# Reading a Binding Site Through Single Swaps: A Minibinder on the Methyltransferase RsmD

A lysine on an exposed strand is the most distinctive feature of this site: its long, positively charged side chain stands beside greasy neighbors, and the strand's backbone offers hydrogen bonds of its own. The target is RsmD, the 16S rRNA (guanine(966)-N(2))-methyltransferase, from a Rhodobiaceae bacterium; the sequence shown may be one domain of it. The enzyme methylates a single guanine in the RNA of the small ribosomal subunit.

Target sequence: MRVVSGKYSGKRLYSPKGRKTRPTTDRVKETLFNLLENSIKINFKDQNILDIFAGSGALGIESLSRGANFCTFVDNSHIAHTNILKNINSLKIESRCELIKTDILGIPKFIKNTLRKIDIVFADPPYKKINLIVKAIKVLSSKGWLKEKVYLVVESAKKEKLQNIEGFDLLVSREVGDSSISIYLSQ

Starting binder, 63 residues: MLSPLEQAYRIARKALEAQGFKPFLFYIIRNKVSKAVAKEHGIDADELFQKVQQKLYDKLSEE

This is the structural model for those sequences.
Amino acid sequence: MRVVSGKYSGKRLYSPKGRKTRPTTDRVKETLFNLLENSIKINFKDQNILDIFAGSGALGIESLSRGANFCTFVDNSHIAHTNILKNINSLKIESRCELIKTDILGIPKFIKNTLRKIDIVFADPPYKKINLIVKAIKVLSSKGWLKEKVYLVVESAKKEKLQNIEGFDLLVSREVGDSSISIYLSQ
Amino acid sequence: MLSPLEQAYRIARKALEAQGFKPFLFYIIRNKVSKAVAKEHGIDADELFQKVQQKLYDKLSEE
């Protein structure tokens, strides 16, 4: 997998070799970021990113490459953190990142002096259970992580129905191969 | 006599204060300290890391 665009375009990313659990393909990534930049009109400059279920960190790193200010990566897997750390060190982006090793529902309270409140949340959980994403957003809000206006970017299996998320408006939904991309904005 | 958690927390907290609580160092220092203390006490490093992480965030959020 490679960074598609921006400062680190073409750079290879560490990912678990062998069986991919579910690859976010370069095509899915390209479509997702095209929607954000061209349909939603997001300028990544000055945006703070939270990549929950981060895996290899591909979405958060792509955001940083496109000019995002800061990215916090959350995953409970030791393997995910090892890969994310290797990618951060390889790209020399340590000063623009934080890693939190936790189940997202157990995320700690926000620390204003150390972290950045979040403009954009990427969510790509295994098996695309929308209820887990809804619970995660409620916990993030109650723990002080989210800005008043926050985007939620969900990648799911094509067959899974999108549903309303309390407190959010669906802005756009797009199918790409076997995936579906849905982008929400907080009310 | 300090528990492994309290020992790791105090060492990590002191090191982070010396570095100005920089975000990425926040993760690195927690990880290094938790691994060292866990090895010293023969306990699971990942579990200790999680507890140290939670305690640091709880304490710092109270400020």

The lysine is target Lys101. In the starting model, binder helix 3 gathers around it: Asp46 forms a salt bridge with it, Phe49 lies against it, and the side chains of Gln50 and Gln53 hydrogen-bond to its backbone. Farther along that helix, Tyr57 and Leu60 cover a greasy patch that includes target Ile111, while Ser61 sits by target Lys109. Binder helix 2 supplies Phe24, which meets target Leu85, Ile88, Glu94 and Leu99; Tyr27, against Leu99; and Arg30, which pairs with target Glu98.

Structures and outcomes alike are computed, not measured: each swap is judged by how a structure prediction model rates the resulting interface. Whether any of these designs binds in reality is unknown.

## Round 1: Phe49Met

This swap on helix 3 is predicted to destabilize the complex, so Phe49 stays. In the starting design the Phe49 ring rests against target Lys101. With methionine, the model no longer places the side chain reliably. Methionine is greasy and of similar length but has no aromatic ring, and a ring is a good partner for a lysine's positive charge; that loss may be what hurts.

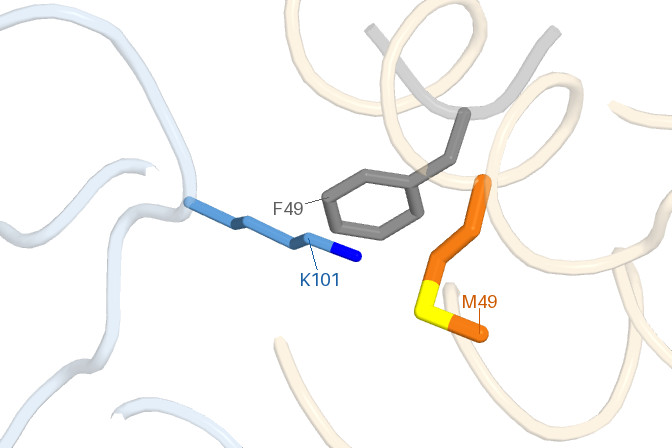
Phe49Met with target Lys101, the old side chain in gray, the new one in orange and the target in blue. Here and below, any dashes link polar atoms that lie close in one sampled model; the text goes by what most predictions agree on, which may be fewer bonds.

## Round 2: Tyr27Phe

Removing one hydroxyl from helix 2 is expected to hurt, and Tyr27 is kept. The tyrosine lies against target Leu99, a contact phenylalanine could in principle also make, yet the model finds no dependable position for the new ring. The listed contact does not explain the result. The missing polar group is the only chemical difference, so the hydroxyl probably matters here.

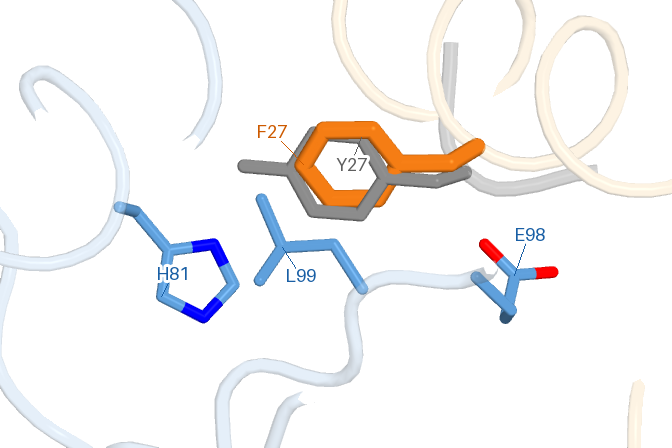
Tyr27Phe beside target His81, Glu98 and Leu99.

## Round 3: Tyr27Ile

Isoleucine at the same position is also predicted to be deleterious, and the best design so far remains the starting one. The contact with target Leu99 can no longer be modelled with confidence. Isoleucine is greasy enough for a leucine neighbor, but it lacks both the ring and the hydroxyl of tyrosine, which suggests that greasiness alone does not meet this position's needs.

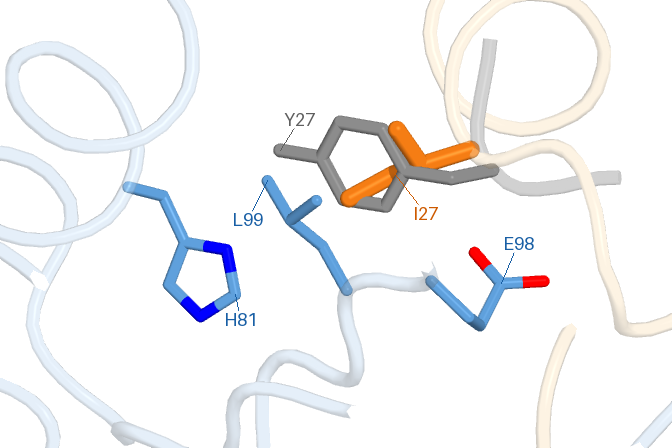
Tyr27Ile, laid onto the earlier design's pose, with target His81, Glu98 and Leu99.

## Round 4: Ser61Glu

Near the end of helix 3, this swap is predicted to destabilize the complex and is not carried forward. Ser61 touches target Lys109, so a negative charge looks attractive on paper. The model nevertheless shows no trustworthy contact for the glutamate. Opposite charges nearby do not guarantee a salt bridge, and the larger, charged side chain may simply suit this spot less well than a small one.

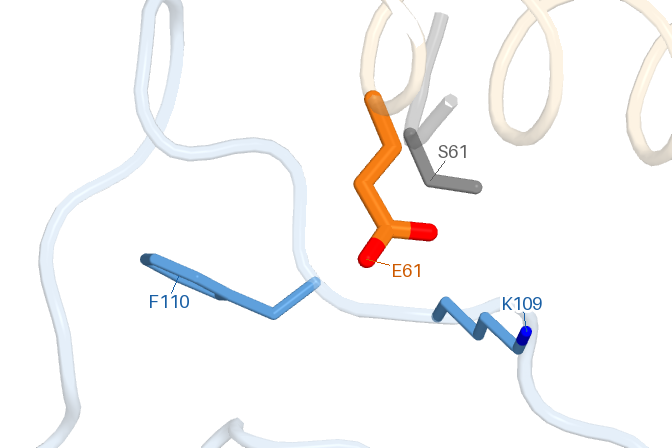
Ser61Glu near target Lys109 and Phe110.

## Round 5: Tyr57Glu

Replacing this helix 3 tyrosine with glutamate is expected to hurt, so Tyr57 stays. Its ring covers target Ile100, Pro108, Ile111 and Leu115, a largely greasy surface. The model cannot settle the glutamate there. A likely reason is that a charged side chain gains little from such neighbors and gives up its favorable contact with water.

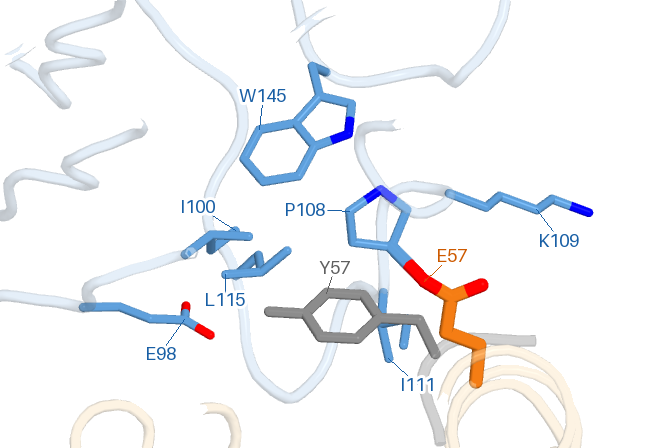
Tyr57Glu with target Glu98, Ile100, Pro108, Lys109, Ile111, Leu115 and Trp145.

## Round 6: Leu60Arg

Also on helix 3, this swap is predicted to be deleterious, and Leu60 is retained. The leucine lies against target Ile111, a simple greasy pairing. Arginine leaves the model without a reliable contact to report. Its positive charge probably finds no suitable partner in an isoleucine.

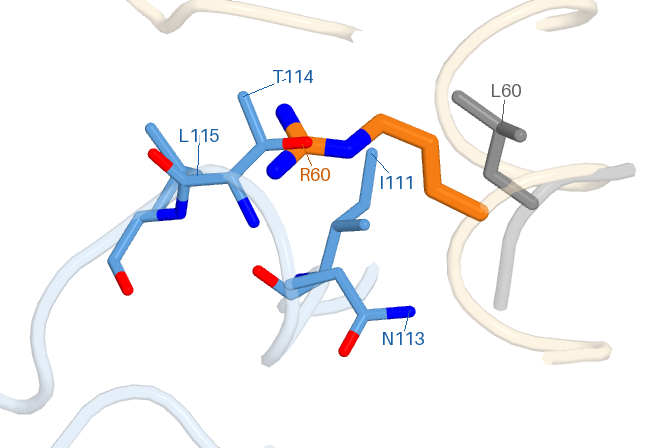
Leu60Arg, laid onto the earlier design's pose, with target Ile111, Asn113, Thr114 and Leu115.

## Round 7: Phe24Met

On helix 2, this swap is predicted to stabilize the complex, and Met24 is carried forward. Phe24 touches target Leu85, Ile88, Glu94 and Leu99. Met24 gives up Leu85 but keeps the other three and adds Cys97 and Glu98. The backbone of residue 24 now also hydrogen-bonds to the backbone of Cys97 and to Glu98, and neighboring Pro23 gains a contact with target Ser95. Methionine's flexibility may help it adapt to this surface, while the new hydrogen bonds come from the backbone rather than from its side chain.

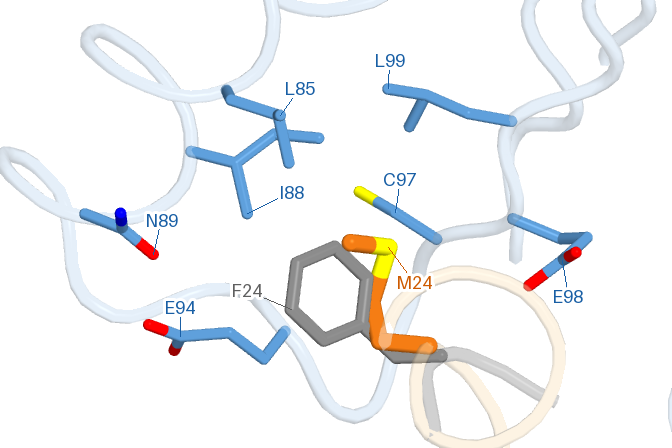
Phe24Met among target Leu85, Ile88, Asn89, Glu94, Cys97, Glu98 and Leu99.

## Round 8: Phe49Glu

Tested in the Met24 design, this swap is predicted to destabilize the complex, and Phe49 stays. Where the ring rests against target Lys101, the glutamate makes only slight contact with it, despite the opposite charges. Elsewhere, the hydrogen bonds from Tyr27 to target His81 and from Tyr57 to target Glu98 disappear. As with methionine in this position, the aromatic ring is gone, which probably accounts for part of the loss.

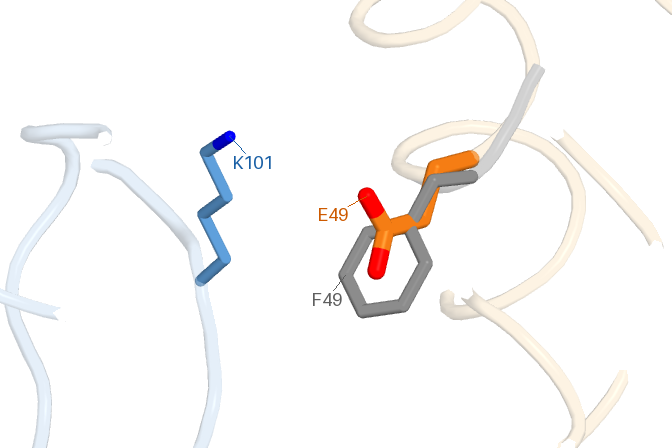
Phe49Glu with target Lys101.

## Round 9: Arg30Val

This helix 2 swap is predicted to be strongly beneficial, and Val30 joins Met24 in the best design so far. That is surprising from the contacts alone. Arg30 forms a salt bridge with target Glu98 and hydrogen-bonds to the backbone of Leu99, whereas Val30 has no lasting contact with the target. The hydrogen bonds from Tyr27 to His81 and Tyr57 to Glu98 are lost as well. The contacts do not explain the gain; one possibility is that arginine pays more to shed its water than its polar contacts return.

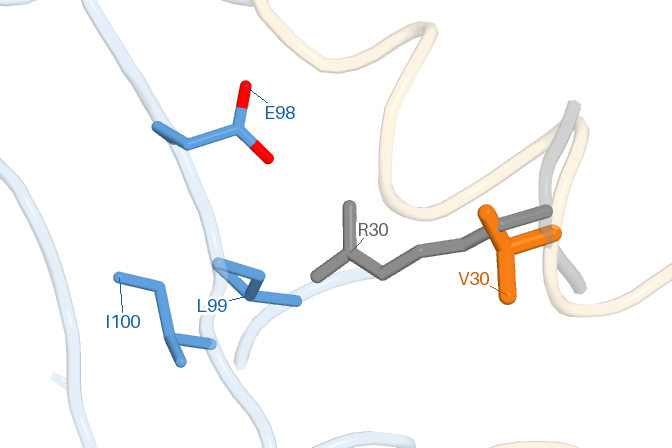
Arg30Val beside target Glu98, Leu99 and Ile100.

## Round 10: Gln50Glu

With Met24 and Val30 in place, this helix 3 swap is predicted to be neutral, and Gln50 is kept. In this design the glutamine only grazes target Lys101, and the glutamate does the same. The added negative charge forms no salt bridge in the model, which fits the lack of any clear effect.

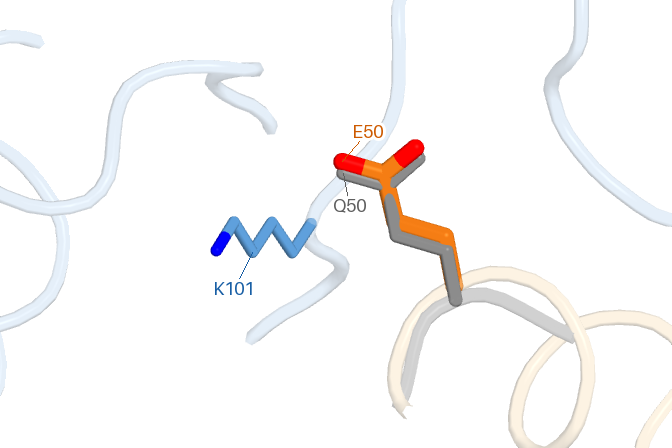
Gln50Glu with target Lys101.

## Round 11: Ser61Ala

Trimming Ser61 to alanine makes no appreciable difference to predicted stability, and the serine remains. Both side chains rest against target Lys109. Since alanine has no hydroxyl, that group appears to contribute little, and a small side chain of either kind seems to be accepted.

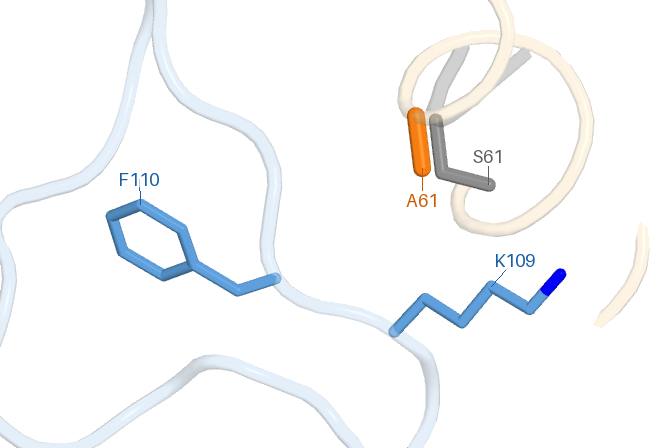
Ser61Ala near target Lys109 and Phe110.

## Round 12: Tyr27Arg

This swap is predicted to destabilize the complex severely, and Tyr27 stays. In the current design the tyrosine lies against target His81 and Leu99; with arginine, the model gives no credible arrangement. Arginine is long and can hydrogen-bond, but it brings a positive charge and no aromatic ring, a poor exchange beside a leucine.

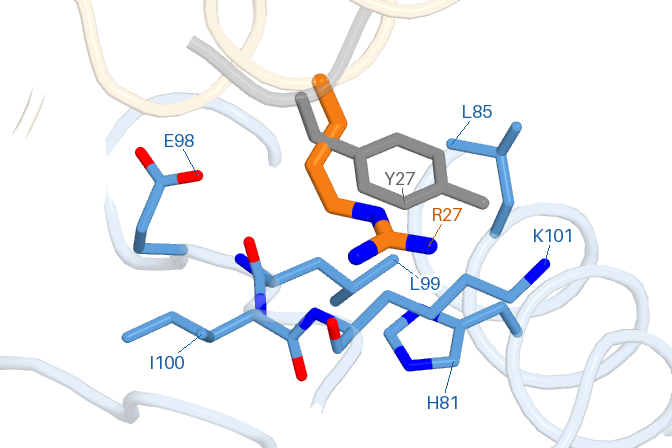
Tyr27Arg, laid onto the earlier design's pose, with target His81, Leu85, Glu98, Leu99, Ile100 and Lys101.

## Round 13: Gln53Leu

Here on helix 3, leucine is expected to hurt badly, so Gln53 is retained. The glutamine touches target Ile100, and its side chain hydrogen-bonds to the backbone of Lys101. Leucine is close in size and could suit the isoleucine, but it cannot form that hydrogen bond, and the model loses a confident placement. The polar group is the likely essential part.

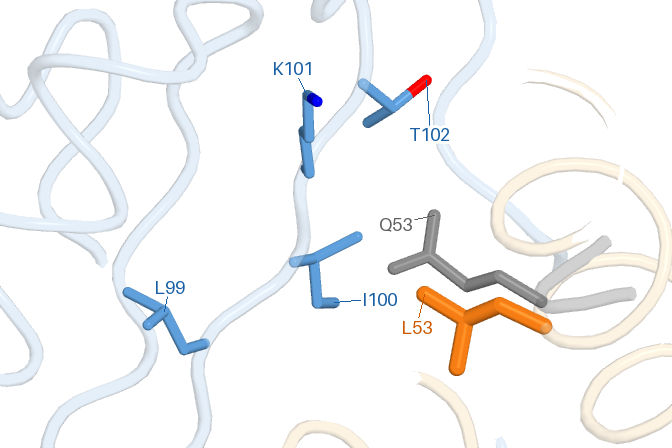
Gln53Leu with target Leu99, Ile100, Lys101 and Thr102.

## Round 14: Tyr57Ile

Isoleucine in place of Tyr57 is predicted to be strongly deleterious and is not adopted. The tyrosine spans target Ile100, Pro108, Ile111 and Leu115, while no contact of the isoleucine can be read with confidence. Isoleucine is greasy, so the earlier glutamate's charge cannot be the whole story at this position. The smaller side chain, without a ring, probably covers too little of the patch.

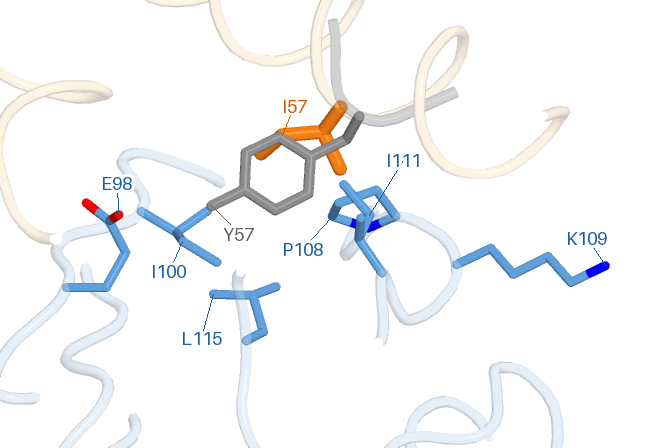
Tyr57Ile with target Glu98, Ile100, Pro108, Lys109, Ile111 and Leu115.

## Round 15: Ser61Gln

This swap is predicted to be deleterious, and Ser61 stays. Gln61 keeps the contact with target Lys109 and adds one with Ile111, and Tyr27 gains a hydrogen bond to His81. At the same time, Tyr57 loses its contact with target Ile100. More contact at one position does not ensure a better interface; the longer side chain may disturb its surroundings.

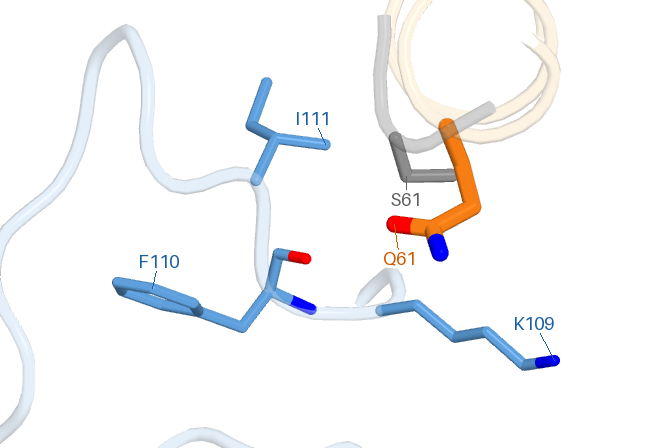
Ser61Gln near target Lys109, Phe110 and Ile111.

## Round 16: Met24Phe

Restoring phenylalanine at position 24, now beside Val30, is predicted to stabilize the complex strongly, and Phe24 is carried forward. Met24 touches target Glu94, Cys97, Glu98 and Leu99. Phe24 gives up Cys97 and Glu98 as side-chain neighbors but reaches Leu85 and Ile88; the backbone bond to Cys97 persists, while the one to Glu98 goes. Tyr27 now meets Lys101, Ile28 meets Leu85, and Gln50 hydrogen-bonds to the Lys101 backbone. The large ring probably suits the greasy pair Leu85 and Ile88. The reversal since Round 7 suggests that the preference at position 24 depends on the rest of the design, which now has valine rather than arginine at position 30.

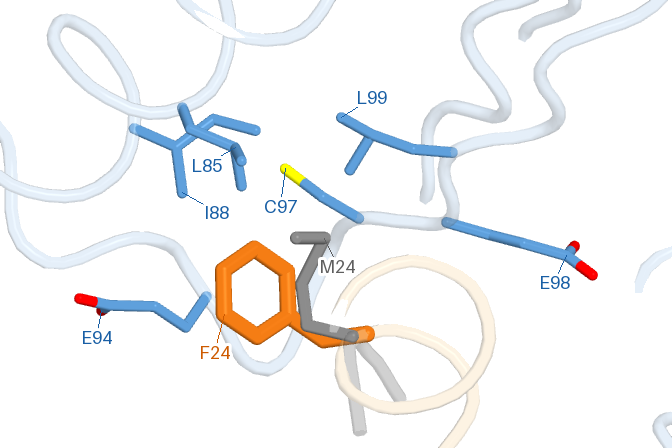
Met24Phe among target Leu85, Ile88, Glu94, Cys97, Glu98 and Leu99.

## Round 17: Phe49Glu

Tried again, now with Phe24 and Val30, this swap is predicted to be severely deleterious, and Phe49 stays. This time the glutamate does form a salt bridge with target Lys101. Phe26 also gains Thr114, and Tyr57 gains Leu115. Against that, Gln50 loses its bond to the Lys101 backbone, and Tyr57 loses both its hydrogen bond and its packing contact with Glu98. The new salt bridge evidently does not make up for the missing ring and these other losses.

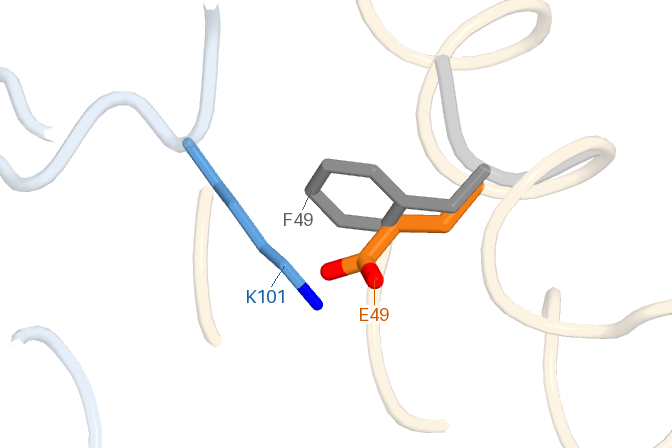
Phe49Glu with target Lys101.

## The Design That Remains

The best design overall is the one reached in Round 16. Because position 24 has returned to phenylalanine, it differs from the starting binder only by Arg30Val, and it is predicted to form a much more stable complex.

Final binder: MLSPLEQAYRIARKALEAQGFKPFLFYIIVNKVSKAVAKEHGIDADELFQKVQQKLYDKLSEE

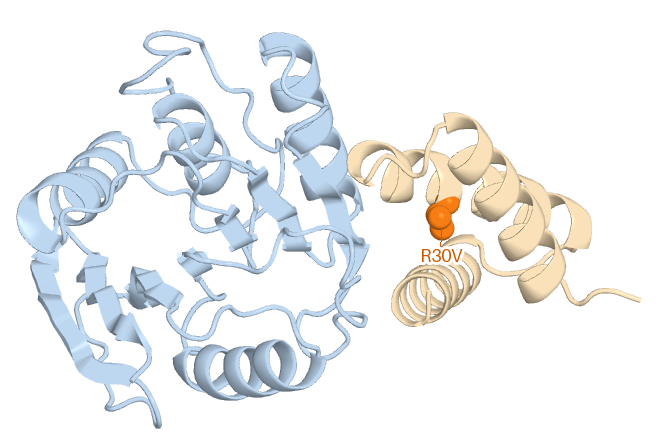
The whole final complex, with the target in pale blue, the binder in pale orange and the side chains that differ from the start as orange spheres.

## What This Target Wants from a Binder

The predictions favor a binder that treats Lys101 as a center to build around. Position 49 calls for an aromatic ring against it: methionine and glutamate both fare worse, even when the glutamate forms a salt bridge. Asp46 already supplies a negative charge, though no swap tests it. Gln53 should keep a side chain able to hydrogen-bond to the Lys101 backbone. Gln50 makes a similar bond in the final model, but glutamate was neutral there when tested in an earlier design, so its importance is less certain.

Toward Ile100, Pro108 and Ile111, position 57 favors tyrosine; neither a charge nor a smaller greasy side chain replaces it. Position 60 favors a greasy residue over arginine. Beside Lys109, position 61 favors something small: serine and alanine are equivalent, while glutamate and glutamine are worse.

On helix 2, position 27 favors tyrosine, ring and hydroxyl together, since phenylalanine, isoleucine and arginine all lose ground. Position 24 wants a large greasy side chain facing Leu85, Ile88 and Leu99, but the choice depends on context: methionine is preferred alongside Arg30, and phenylalanine alongside Val30. At position 30, valine is strongly favored over arginine, for reasons the contacts leave open.

The main thing to avoid is adding charge simply because an opposite charge is near. Here, glutamates facing lysines never help, and removing an arginine that already has a salt bridge brings a large predicted gain.